Student: The target is a CCHC-type zinc finger protein from Capsicum, or possibly one domain of it: MALAENPKKFTGIDFKRWKQKMFFYLTTLCLQRFTSEDGPEVPKGTSDKGSFVIMEAWKNSDCLCRNYILSGLQDDLYNIYSGTKTSKELWGELEWTYKMKDAGIKKFLIARFPDFKMIDIKYVGVASHHT

The starting design is an 87-residue minibinder: SPDFSKMTNDEVMQFILDAAVPVVENPKESPEDKMRTHNVVMKGFDVLDSPDKDAKQAVIKELEEAKKLVSPAQAAIISGMIYLLQQ

Where do they meet?

Tutor: The binder's first two helices lie against a helical stretch of the target, running from positively charged K16, R17 and K21 to F24, Y25, T27 and T28. They also touch the target's N-terminal loop. All structures and binding changes here are computed, not measured.

Student: Binder N39, on helix 2, has no consistent target contact. Is N39I an upgrade over the parent, meaning the best design so far?

Tutor: No, it is a large predicted downgrade. The candidate has no reliable placement on the target, and the contacts don't explain why.

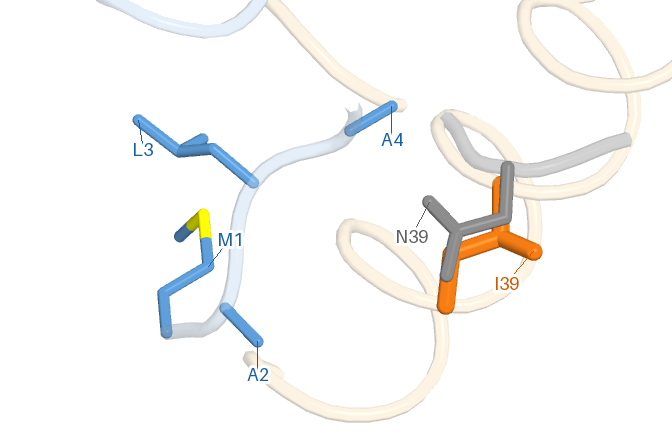
N39I near target M1 to A4, with the old side chain gray, the new one orange and target residues blue. Throughout, dashed lines are the polar contacts of just the one model drawn; only those that persist from model to model count as bonds in the text.

Student: Binder F45, on helix 2, rests against target R17, Q20 and K21. Does F45N strengthen the hold?

Tutor: No, predicted binding gets far weaker, with no convincing complex. Small, polar asparagine probably cannot replace a ring lying along those side chains' carbon stems.

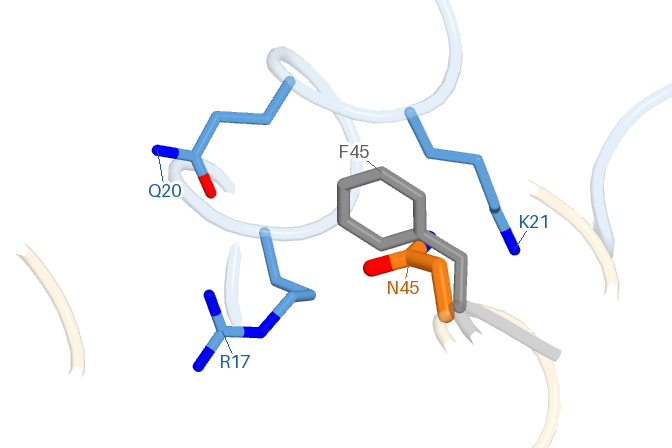
F45N overlaid on the parent's pose, with target R17, Q20 and K21.

Student: Binder V41, on helix 2, touches target F24. Does V41F bind more tightly or more loosely?

Tutor: More tightly, by prediction, so it becomes the parent. F41 still meets target F24, plausibly with broader contact between the rings. Nearby packing shifts: binder M13, L17 and V21 gain target Q20, F23 and Q32 respectively, while binder V21 and V24 leave F24.

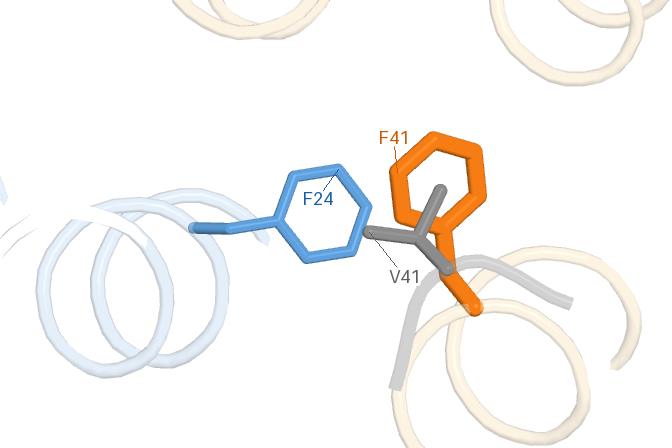
V41F beside target F24.

Student: Binder F45 now lies against target Q20, K21 and F24. Is F45Y an upgrade?

Tutor: No, it is a severe computed downgrade, leaving the binding arrangement uncertain. Tyrosine adds only a hydroxyl, so this spot may lack room or a hydrogen-bond partner for it.

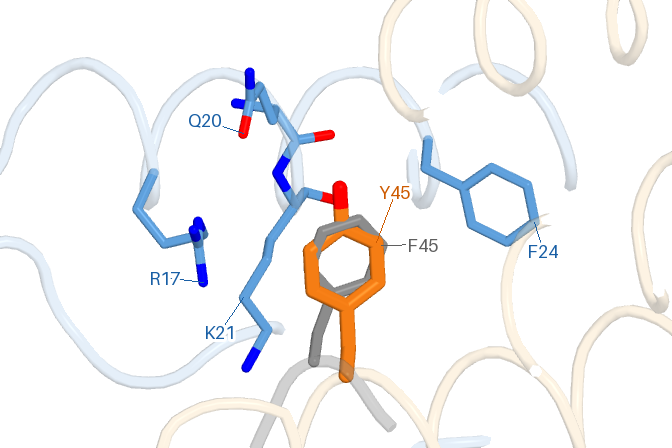
F45Y with target R17, Q20, K21 and F24.

Student: Binder M13, on helix 1, touches target Q20. Does M13Q strengthen binding?

Tutor: No, modelled binding weakens, although Q13 hydrogen-bonds to target R17 and Q20. Such bonds compete with water and may not repay the loss of methionine's nonpolar packing.

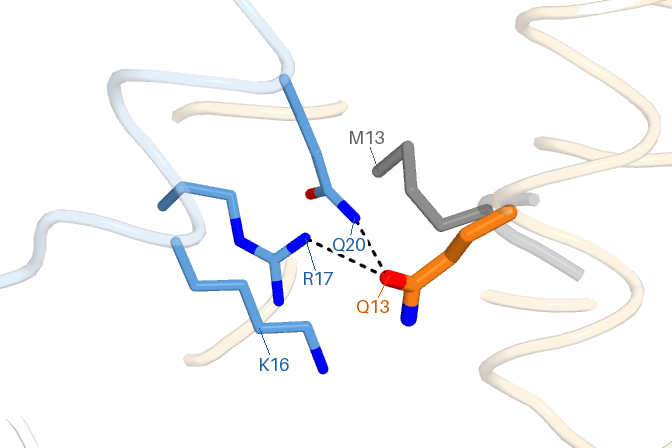
M13Q with target K16, R17 and Q20.

Student: Binder A20, on helix 1, sits against target F24. Is A20P tighter or looser?

Tutor: Far looser in the prediction, with no dependable pose. Proline lacks the backbone hydrogen-bond donor a helix needs, and probably distorts this one.

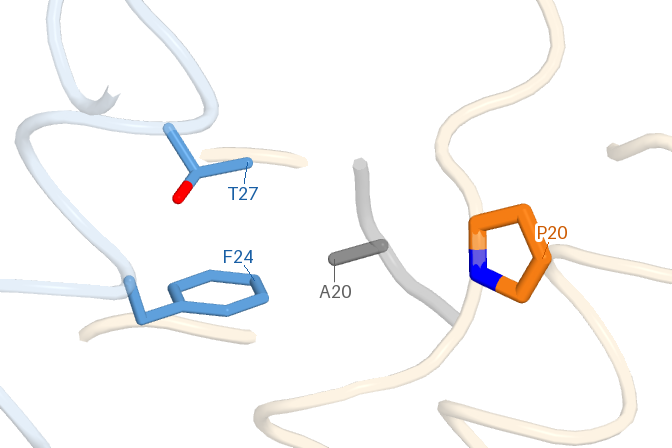
A20P overlaid on the parent's pose, with target F24 and T27.

Student: Binder F41 contacts target F24. Is F41Y an upgrade?

Tutor: No, it is a predicted downgrade. Y41 keeps that contact, so the cost may come from putting a hydroxyl in nonpolar surroundings.

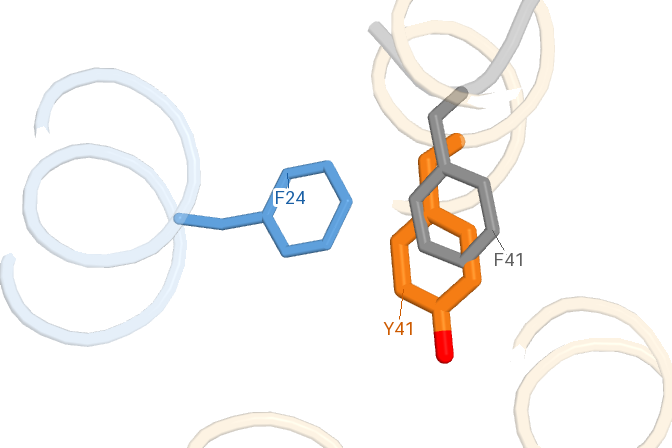
F41Y beside target F24.

Student: Binder V21, on helix 1, meets target T27 and Q32. Does V21N strengthen the hold?

Tutor: No, it is expected to weaken. N21 hydrogen-bonds to target Q32 but gives up valine's packing, which seems to be worth more here.

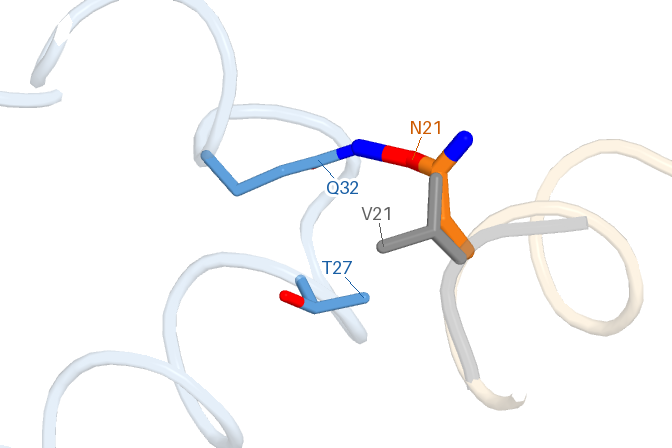
V21N with target T27 and Q32.

Student: Binder L17, on helix 1, nestles among target Q20, F23 and F24. Does L17K bind more tightly or more loosely?

Tutor: More loosely, as modelled. Of those partners lysine keeps only F23, and binder A20 also loses target F24. A charged tip probably suits this aromatic patch poorly.

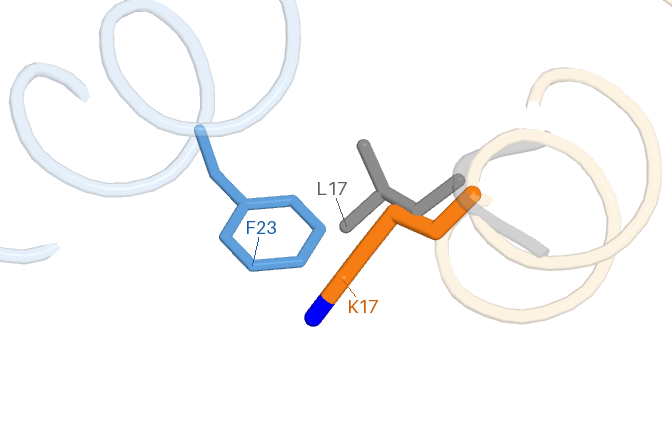
L17K beside target F23, with the parent overlaid on the candidate's pose.

Student: In the parent, binder A20 touches target F24. Is A20D an upgrade?

Tutor: No, it is a major predicted downgrade, without a trustworthy complex. Burying a negative charge against a phenyl ring is likely costly, and aspartate is also a poor helix former.

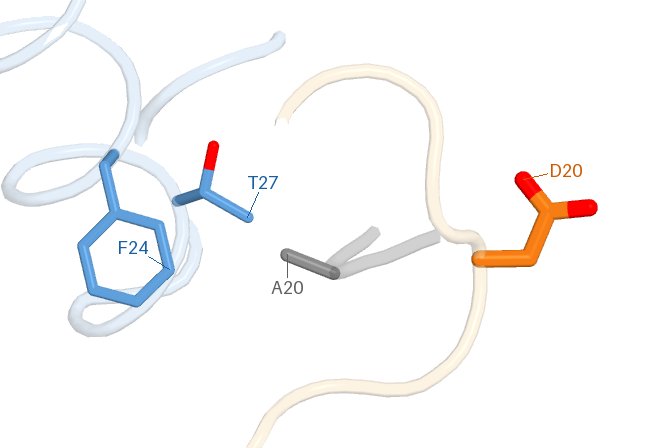
A20D overlaid on the parent's pose, with target F24 and T27.

Student: Back at binder L17, against target Q20, F23 and F24, does L17T strengthen binding?

Tutor: No, computed binding falls sharply, and no clear pose emerges. Threonine may be too short to reach the rings, and its branching near the backbone is less favorable in helices.

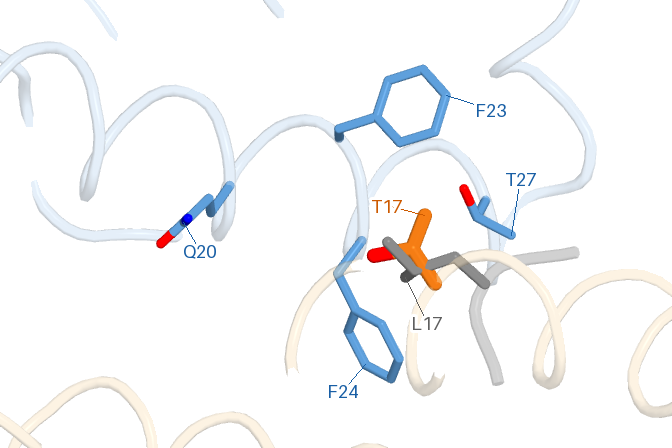
L17T with target Q20, F23, F24 and T27.

Student: And L17R, replacing that leucine amid the same target residues: tighter or looser?

Tutor: Looser, by prediction. Arginine retains only target F23, and a new salt bridge from binder D49 to target K122 doesn't make up the difference. As with lysine, a long stem may preserve some packing that threonine cannot.

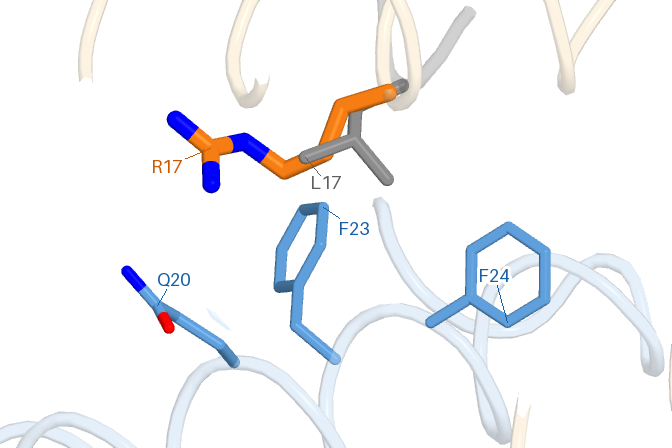
L17R with target Q20, F23 and F24.

Student: Binder M42, on helix 2, touches target P7 in this parent. Is M42R an upgrade?

Tutor: No, it is a sideways move in predicted binding, so the parent stays. R42 leans on target Y25 instead, perhaps an even trade.

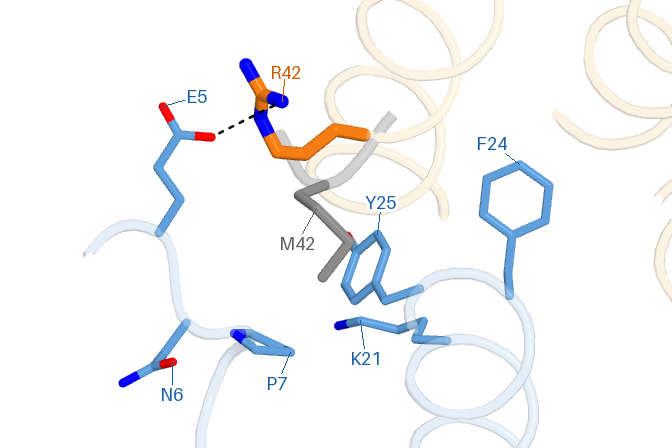
M42R with target E5, N6, P7, K21, F24 and Y25.

Student: Binder D49, in a loop, forms a salt bridge with target R17 but lies near negatively charged target D14. Does D49T strengthen the hold?

Tutor: No, the modelled hold weakens. T49 touches target R17 without pairing charges, suggesting that the salt bridge outweighs the repulsion.

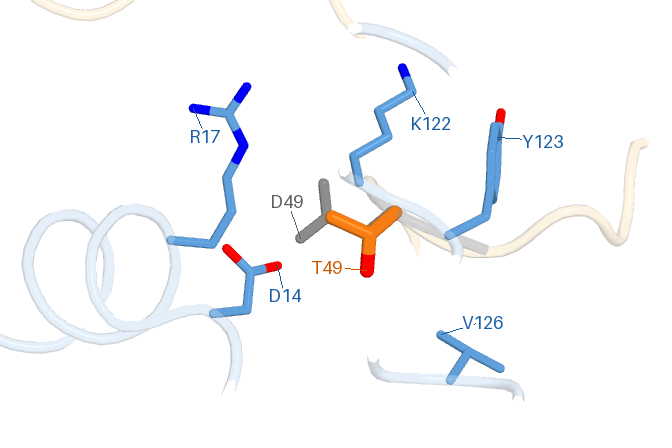
D49T with target D14, R17 and K122, with the parent overlaid on the candidate's pose.

Student: Binder V21 rests on target T27 and Q32. Does V21I bind more tightly or more loosely?

Tutor: More tightly, as computed, and the substitution joins V41F in the parent. I21 has the same partners, so its extra carbon probably fills the space better.

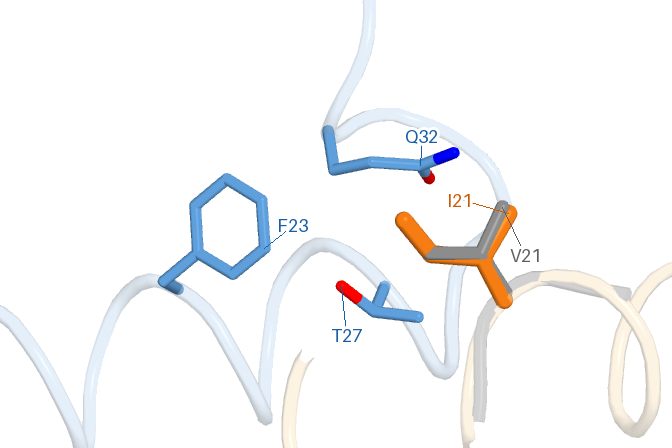
V21I with target F23, T27 and Q32.

Student: Binder A20 still contacts target F24. Is A20W an upgrade?

Tutor: Yes, it is a predicted upgrade and is carried forward. W20 covers target F24 and T27 and hydrogen-bonds to T28. Tryptophan likely helps by adding a polar bond while also extending the packing.

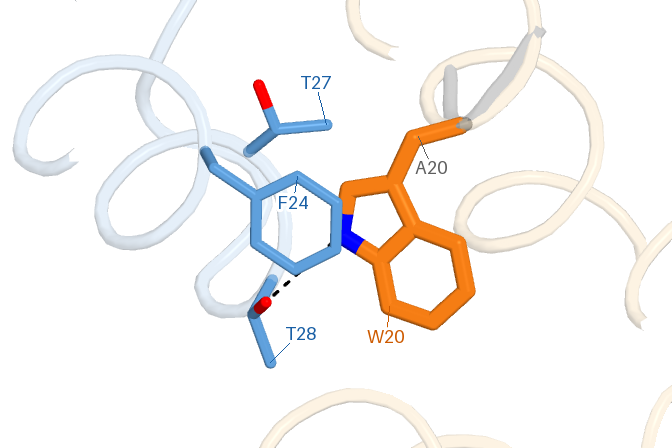
A20W with target F24, T27 and T28.

Student: Binder M42 now lies against target K21 and F24. Does M42F strengthen binding?

Tutor: No, predicted binding stays roughly level, and methionine remains. F42 additionally reaches target E5, N6, P7 and Y25, but binder D46 loses its salt bridge to target K21. These changes may cancel.

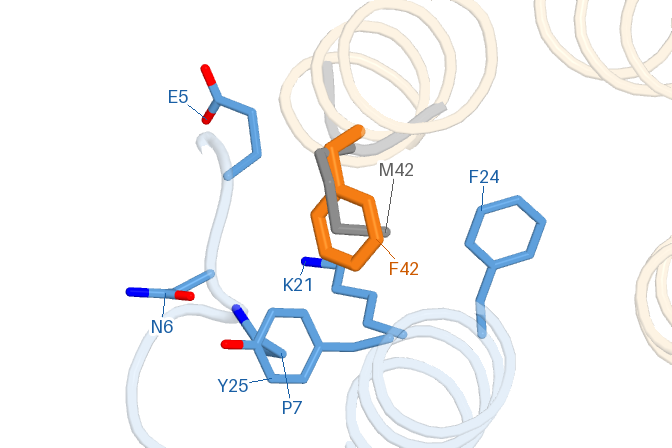
M42F with target E5, N6, P7, K21, F24 and Y25.

Student: Binder L48, on helix 2, touches target R17. Is L48V tighter or looser?

Tutor: Neither; it is expected to bind about as well, so leucine stays. Valine still reaches target R17, which apparently suffices, and binder R36 picks up target M1.

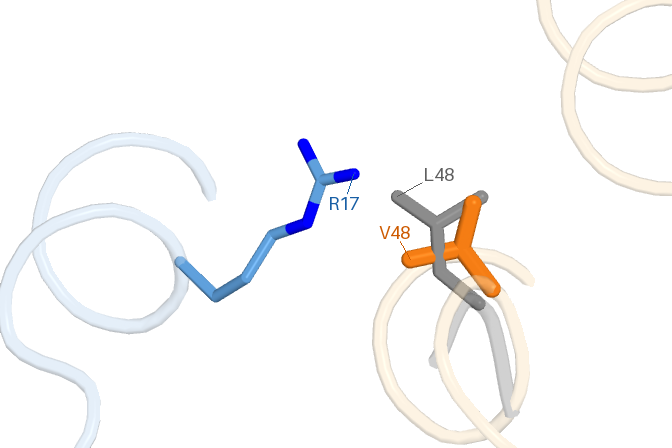
L48V beside target R17, with the parent overlaid on the candidate's pose.

Student: Binder E32, on helix 2, only grazes target M1. Is E32R an upgrade?

Tutor: No, it is a computed sideways move and isn't kept. R32 finds no lasting partner on the target, so the position is probably too peripheral for its charge to matter.

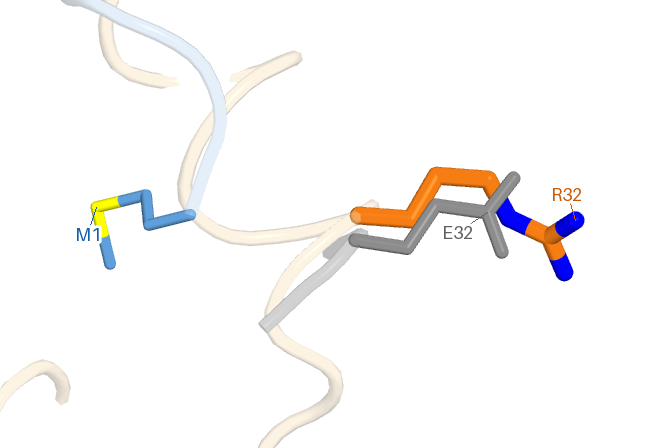
E32R near target M1.

Student: Which design comes out best overall?

Tutor: V21I+A20W+V41F, which is predicted to bind far better than the start and has a confidently modelled interface: SPDFSKMTNDEVMQFILDAWIPVVENPKESPEDKMRTHNVFMKGFDVLDSPDKDAKQAVIKELEEAKKLVSPAQAAIISGMIYLLQQ

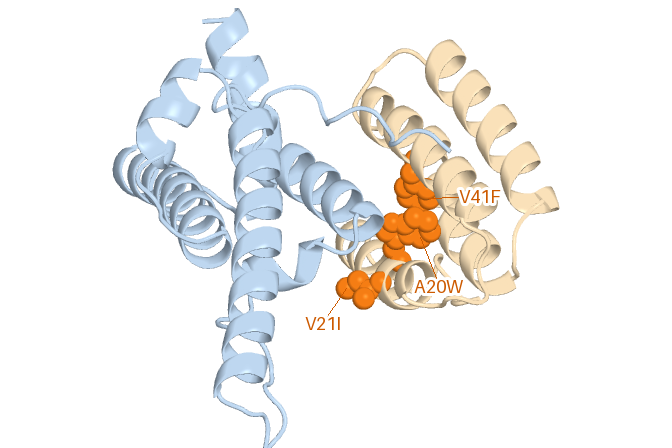
The whole complex, with the target pale blue, the binder pale orange and the A20W, V21I and V41F side chains as orange spheres.

Student: What does this target want from a binder?

Tutor: The predictions favor nonpolar packing around target F24 and its neighbors. On the binder, that means leucine at 17, tryptophan at 20, phenylalanine at 41 and 45, methionine at 13 against target Q20, and isoleucine at 21 against target T27 and Q32.

Beside that core, binder D10, D46 and D49 pair with target K16, K21 and R17 respectively. The predictions favor keeping the acid at 49, the only one of these probed directly. Binder positions 32, 42 and 48 tolerate the substitutions tried, without gain.

They disfavor charged or short polar residues at binder position 17, proline or aspartate at 20, hydroxyls on the rings at 41 and 45, and asparagine at 45. Hydrogen bonds that replace packing, as at 13 and 21, fare worse, while the favored tryptophan at 20 supplies both.